Scientist: The target is the bacterial transcriptional regulator BlaI: MFSPLEAEVMRVIWRKGSATVREVWLALRDDGKRLAYTTVMTVMVRLHEKGLLRRVKEGKGYRYFPTQPHETLLRRFAMAVVDRLVAVFGEPAVSYLAEIVAERRRR

The starting nanobody, numbered sequentially along its chain, is: QVQLQESGGGLVQAGGSLRLSCAASGNISSIFAMGWYRQAPGKEREFVAGINRDKTSYADSVKGRFTISRDNAKNTVYLQMNSLKPEDTAVYYCAAYDYVRNYEYWGQGTQVTVSS

Modelled complex:
């Protein structure tokens, strides 16, 4: 699962196609998030270590790329959530999720 | 098994233009991203431009001068290089990233030489 900041960083990178730490940092500032540069760098290194970003050298730093299409990763996370709920609550969890999703779509 | 074939390199005067092509063949269904890198003699290979789905990225040194595009029907990626400078002289390599295998395929390279 993504932390809130990890999710925002991934969204920036999917939106841009690739990004350096500076490009992400500036994009987050434009979105109203004033974070330390080193905080953004730490999150991007962590995402790389998790296999969610790949990187190539660019100047003194790196350019980061997603390792997967956005929809592929989203599907994997959705399946993991479903699997965990089933593991804890059994198959009725699937019915409740379907009901909740249907309700949200009608609104 | 993915094969990449670059073409379009050559000799051009400063200020001129070239269009590079990279045709991908083989087992390409999980190729997520394609791009161009370049290597000048005695230097490290560097990123030039990339495309994943509909999103494009450029190195700062080529922004506004180079354009990457893709023809999905031909499984071919293009690099339009305008306003060429002597410092653009390098071997240009096509690369393709397979997100299922977590693997990057490389072409053999095409020489671009920009004379002053």
């Amino acid at each position: 699962m993504f932390s809130p900041l990890e999710a925002e960083v991934m969204r920036v990178i999917w939106r841009k196609g690739s990004a350096t730490v500076r490009e992400v940092w500036l994009a987050l500032r434009d979105d109203g998030k004033r974070l330390a540069y080193t905080t953004v760098m730490t999150v991007m290194v962590r995402l790389h270590e998790k296999g969610l970003l790949r990187r190539v050298k660019e100047g003194k730093g790196y350019r980061y790329f997603p390792t997967q299409p956005h929809e592929t990763l989203l599907r994997r996370f959705a399946m993991a959530v479903v699997d965990r709920l089933v593991a804890v609550f059994g198959e009725p969890a699937v019915s409740y999720l379907a009901e909740i999703v249907a309700e949200r779509r009608r609104r | 098994q993915v094969q990449l074939q670059e073409s379009g390199g050559g000799l051009v005067q400063a200020g001129g233009s070239l269009r590079l092509s990279c045709a991908a063949s083989g087992n390409i269904s999980s190729i997520f991203a394609m791009g161009w890198y370049r290597q000048a003699p005695g230097k490290e290979r560097e990123f030039v431009a990339g495309i994943n789905r509909d999103k494009t990225s450029y190195a700062d040194s080529v922004k506004g001068r180079f354009t990457i595009s893709r023809d999905n029907a031909k499984n071919t990626v293009y690099l339009q290089m305008n306003s060429l400078k002597p410092e653009d002289t390098a071997v240009y390599y096509c690369a393709a990233y397979d997100y299922v295998r977590n693997y990057e395929y490389w072409g053999q390279g095409t020489q671009v030489t920009v004379s002053s």

Colleague: Every structure and outcome here is a prediction, with no binding measurements behind it.

Scientist: Before I order F to M at position 32 with K to L at 55, does the pair hurt binding?

Colleague: Yes, predicted binding suffers, so the starting design stays the parent. In CDR1, F32 lies against target P66 through P69, and methionine loses P66, perhaps for lack of a broad ring. In CDR2, L55 only grazes target R15 and G17, where lysine packed.

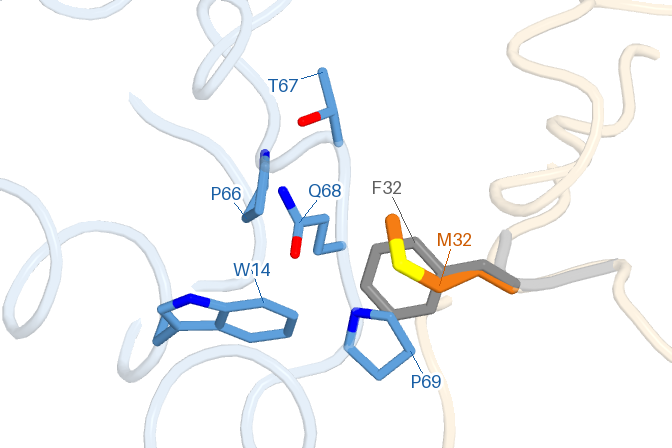
F to M at 32 beside target P66 through P69, with the old side chain gray, the new orange and the target blue. Only one of the repeated predictions is pictured each time, with dashes for its possible hydrogen bonds; the text counts only contacts that most of the models share.

Scientist: True or false: F to Y at 32, R to I at 53 and S to R at 57 would outperform the parent.

Colleague: False, the prediction is far worse, with no reliable placement on the target. In CDR2, isoleucine cannot keep R53's salt bridge to target E71, and arginine may crowd target S18, which S57 hydrogen-bonds. The cause is unresolved.

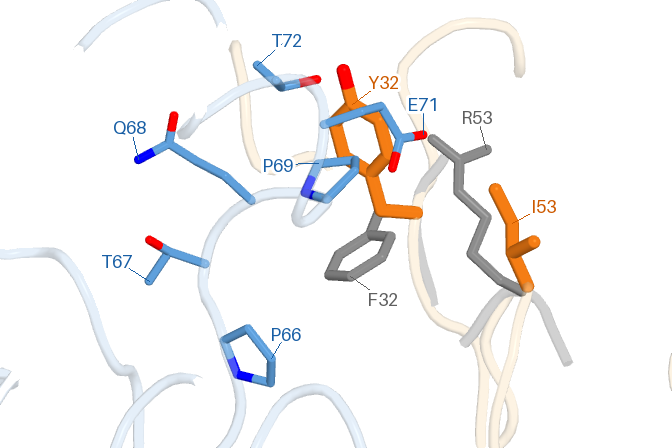
F to Y at 32 and R to I at 53, overlaid on the parent's pose near target P69 and E71.

Scientist: Where does A to Q at 33 with K to G at 55 stand?

Colleague: Ahead in the predictions, and it becomes the parent. In CDR1, alanine hardly reached target R54. Glutamine hydrogen-bonds to the target's R54 and P66 backbone and packs against its F65. That plausibly outweighs G55's weaker contact with target R15 and G17, though neither replacement is tested alone.

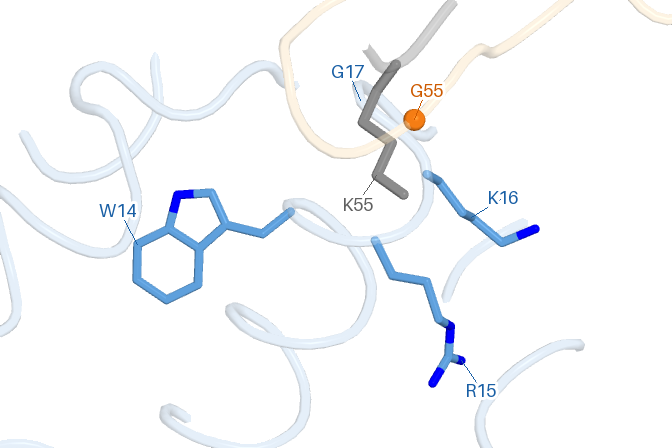
K to G at 55 beside target W14 through G17.

Scientist: After F to Y at 32, Y to W at 58 and Y to G at 97, does the binder attach better?

Colleague: No, it is expected to attach far less well, and no dependable pose emerges. Glycine removes the CDR3 ring that rested on target R54 and T67, a plausible cost. The changes to F32 and to CDR2's lightly contacting Y58 may also matter.

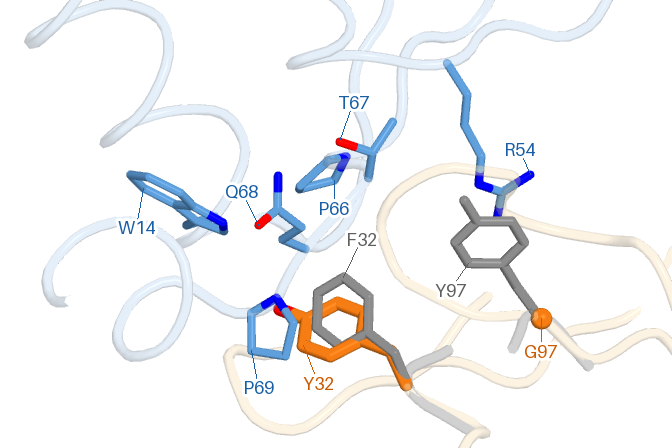
F to Y at 32 and Y to G at 97, overlaid on the parent's pose near target R54 and T67.

Scientist: Would ordering Q to I at 33 with R to H at 53 cost me binding?

Colleague: Yes, a great deal in the model, which leaves the pose uncertain. Isoleucine's side chain cannot make Q33's hydrogen bonds to target R54 and P66. Histidine is shorter than R53 and mostly uncharged, so it is unlikely to pair with target E71.

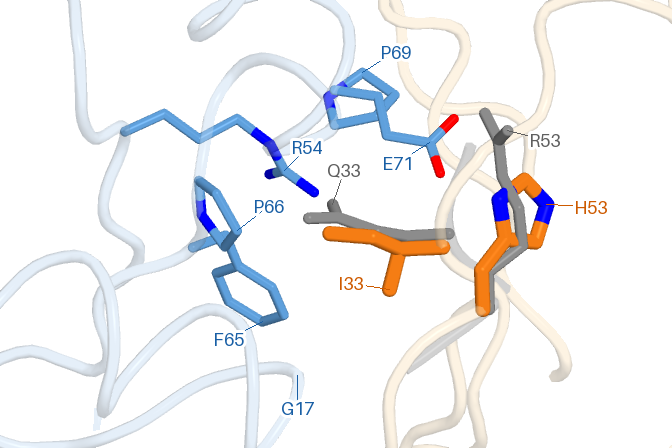
Q to I at 33 and R to H at 53 near target R54, P66 and E71.

Scientist: True or false: F to T at 32 with N to H at 52 would beat the parent.

Colleague: False, it is predicted to fall far short, without a trustworthy pose. Threonine is probably too small to cover the target's P66 to P69 stretch as F32 does. In CDR2, N52 only brushed target G17, and histidine's effect there is unknown.

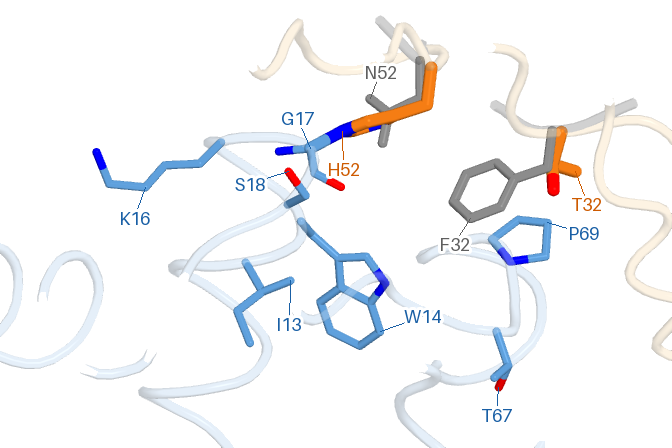
F to T at 32 and N to H at 52 near target G17, T67 and P69.

Scientist: How does S to K at 57 with Y to S at 97 compare?

Colleague: It is computed to be far behind, with no convincing placement. A long, charged lysine replaces the compact partner of target S18, while serine removes the ring against target R54 and T67. Either could be responsible.

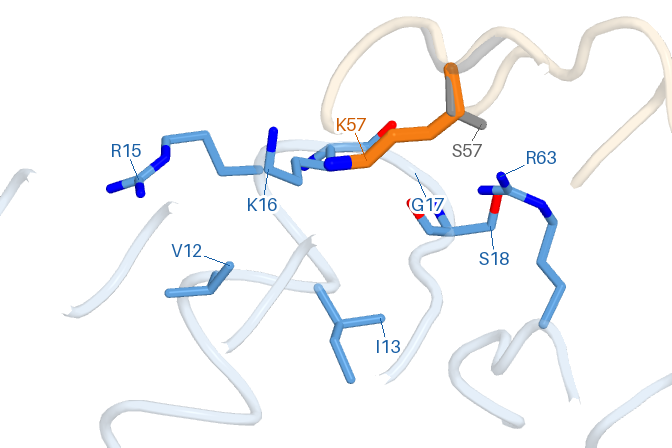
S to K at 57, overlaid on the parent's pose near target S18 and R63.

Scientist: Does attachment improve with R to M at 53, D to N at 54 and S to A at 57?

Colleague: No, predicted binding is much weaker. M53 loses target P69 and E71. A57 packs against target R63 but has no hydroxyl for S18. CDR2's N54 settles against target W14, which aspartate only skimmed, but the new packing apparently cannot compensate.

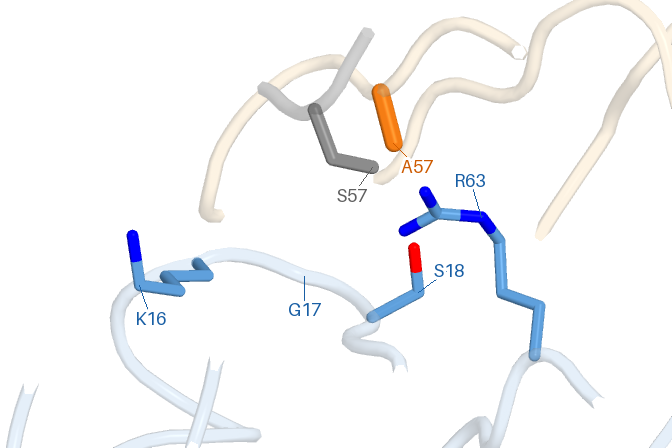
S to A at 57 beside target S18 and R63.

Scientist: Before I order D to W at 54, G to N at 55 and S to Y at 57, do they hurt?

Colleague: Yes, severely in the prediction, and the pose is unreliable. All three enlarge CDR2 side chains facing target W14 through S18, so crowding is possible. Serine's hydrogen bond to target S18 is also at risk.

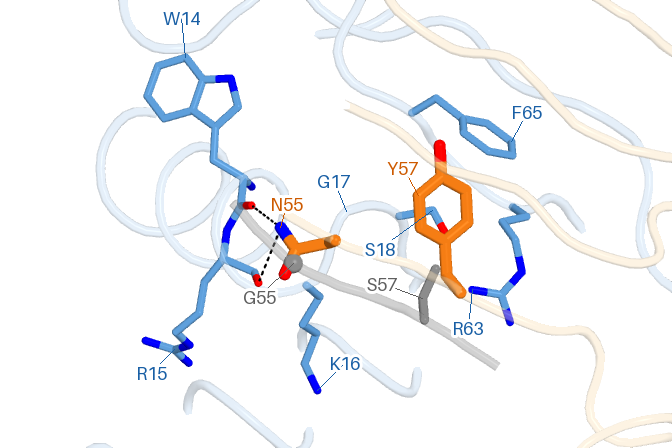
S to Y at 57 and G to N at 55 near target W14 through S18.

Scientist: True or false: R to N at 53, D to L at 54 and Y to S at 99 would do better.

Colleague: False, they are expected to underperform. L54 gains packing on target W14 and H70, but N53 has no lasting contact. In CDR3, serine only grazes target P69, where Y99 packed. Aromatic rings fit well against proline, so that loss may count.

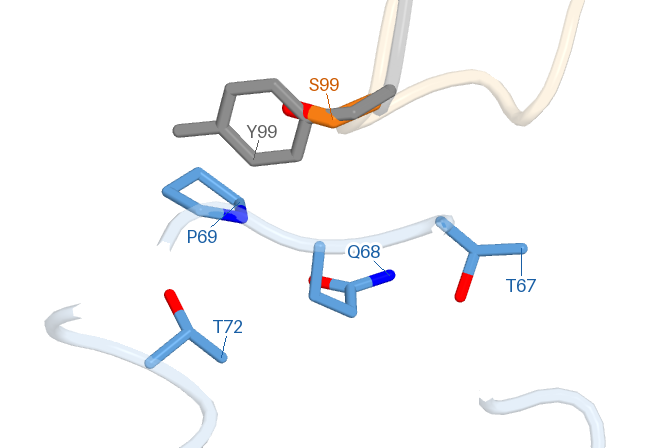
Y to S at 99 near target T67 through P69 and T72.

Scientist: Where does R to Y at 53 with Y to E at 97 land?

Colleague: Behind the parent, by prediction. Y53 keeps target P69 but loses E71. E97 forms a salt bridge with target R54, yet gives up T67, and binder Q33 loses its hydrogen bond to R54. A new charge pair may simply displace an existing partner.

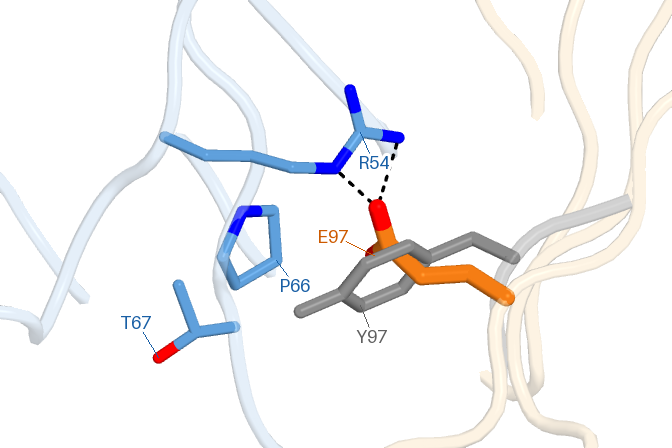
Y to E at 97 beside target R54, P66 and T67.

Scientist: After N to Q at 52 and T to R at 56, does it attach better?

Colleague: Yes, in the model, and this becomes the parent. The longer Q52 packs against target G17, which asparagine only brushed. In CDR2, R56 makes a backbone-to-backbone hydrogen bond with target K16, which threonine scarcely reached. Since that bond uses no side chain, it may reflect how the loop sits.

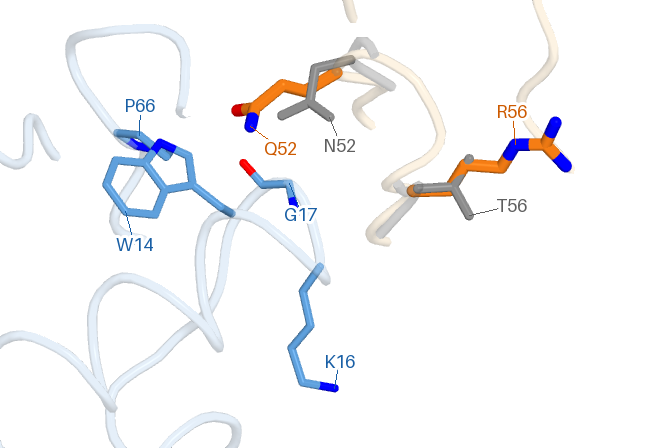
N to Q at 52 and T to R at 56 near target W14, K16 and G17.

Scientist: Would S to N at 57 with Y to M at 99 harm my next order?

Colleague: Yes, predicted binding drops. N57 still hydrogen-bonds to target S18 but shifts its packing from there to G17, and M99 still meets target P69. Despite some new contacts elsewhere, binder Q52 loses target G17, F32 loses target P66, and E44 loses its salt bridge to target K57. Similar chemistry may still disturb the wider fit.

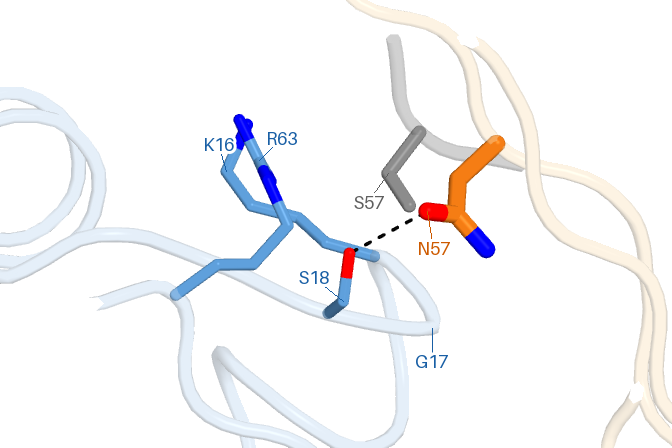
S to N at 57 beside target G17 and S18.

Scientist: True or false: Y to G at 58 with E to Y at 104 would outperform the parent.

Colleague: False, it is predicted to do far worse. Position 58 trades a backbone hydrogen bond with target R63 for one with K16, and binder S57 loses target S18, suggesting that flexible glycine lets CDR2 shift. In CDR3, Y104 hydrogen-bonds and packs with target R54, but glutamate's salt bridge is gone.

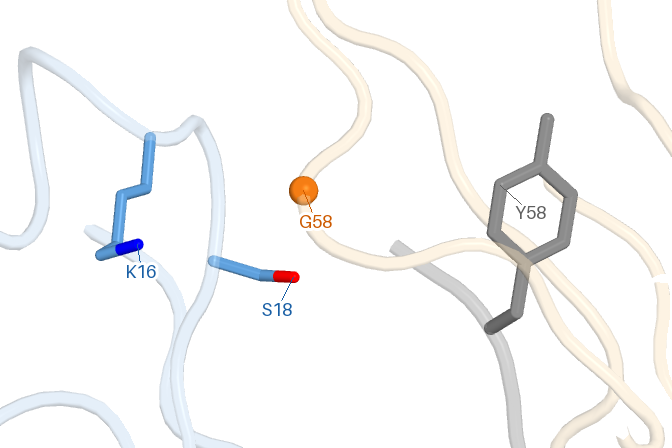
Y to G at 58 near target K16 and S18, with the parent overlaid on the new pose.

Scientist: Where does Q to N at 33 with Q to R at 52 stand?

Colleague: Far behind in the predictions, with no credible pose. Asparagine keeps the amide but may be too short to span target R54 and P66. Arginine adds length and positive charge where Q52 fitted against target G17, near R15 and K16.

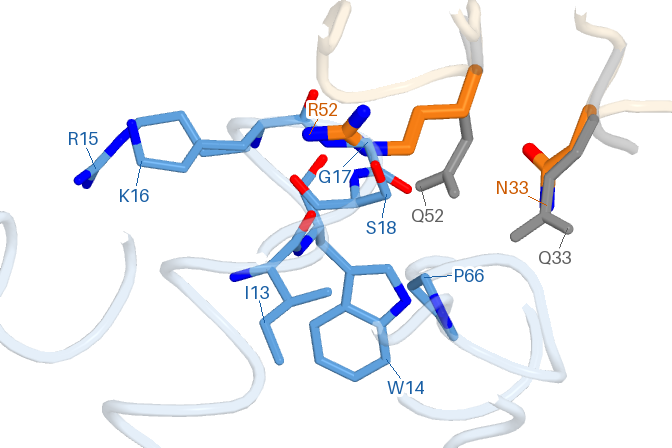
Q to R at 52 and Q to N at 33, overlaid on the parent's pose near target G17 and P66.

Scientist: Does it attach better after F to Y at 32 and Q to E at 33?

Colleague: No, less well according to the model. Y32 keeps target Q68 and P69 but loses P66 and T67. E33 holds target F65 and forms a salt bridge with R54, but loses the P66 backbone bond, probably because glutamate has no amide hydrogen to donate.

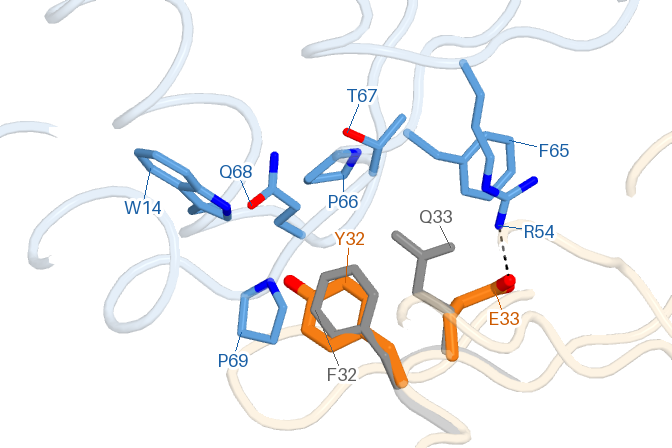
F to Y at 32 and Q to E at 33 near target R54 and F65 through P69.

Scientist: Before I order R to D at 53, A to V at 59 and Y to W at 97, do they hurt?

Colleague: No, they are predicted to help, and they carry forward. W97 keeps a ring against target R54 and swaps packing on T67 for a hydrogen bond to its backbone. CDR2's V59 only skims target E58 and R63, as alanine did. D53 loses the salt bridge to target E71, so that pairing appears dispensable. Tryptophan is a plausible contributor, but this step does not isolate it.

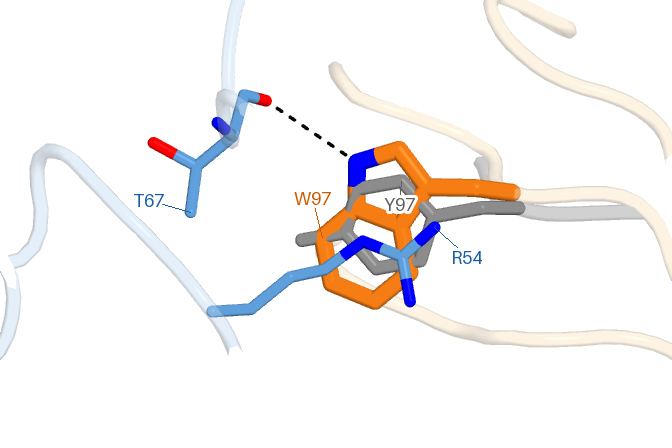
Y to W at 97 beside target R54 and T67.

Scientist: Which design is best overall?

Colleague: That one, predicted to bind far better than the start, with a confidently modelled interface: QVQLQESGGGLVQAGGSLRLSCAASGNISSIFQMGWYRQAPGKEREFVAGIQDDGRSYVDSVKGRFTISRDNAKNTVYLQMNSLKPEDTAVYYCAAWDYVRNYEYWGQGTQVTVSS

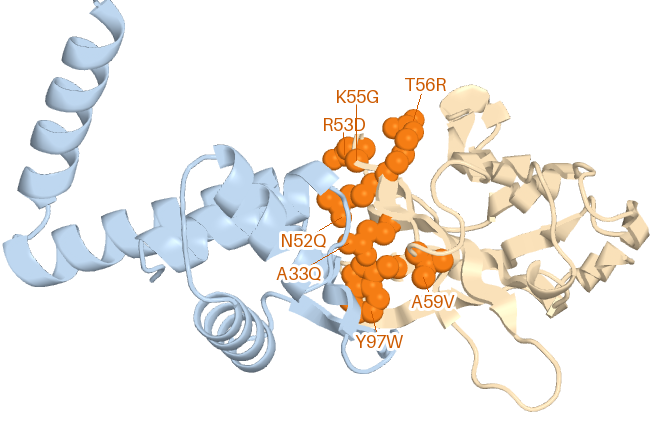
The final complex, with the target pale blue, the binder pale orange and side chains that differ from the start as orange spheres.

Scientist: What does this target want from a binder?

Colleague: The predictions favor aromatic cover for the target's F65 to P69 stretch, from binder F47, F32 and Y99. Around target R54 they favor a large ring at 97, an acid at 104, and glutamine at 33, which also reaches the P66 backbone. Along target W14 to S18, they favor Q52, a backbone bond from R56 and a small hydroxyl at 57, with Y58 alongside bonding to target R63.

The replacements came in groups, so individual credit is uncertain. Still, the predictions argue against replacing F32, Q33 or S57, shrinking the rings at 58, 97 or 99, or gaining a salt bridge to target R54 at the expense of existing hydrogen bonds and packing.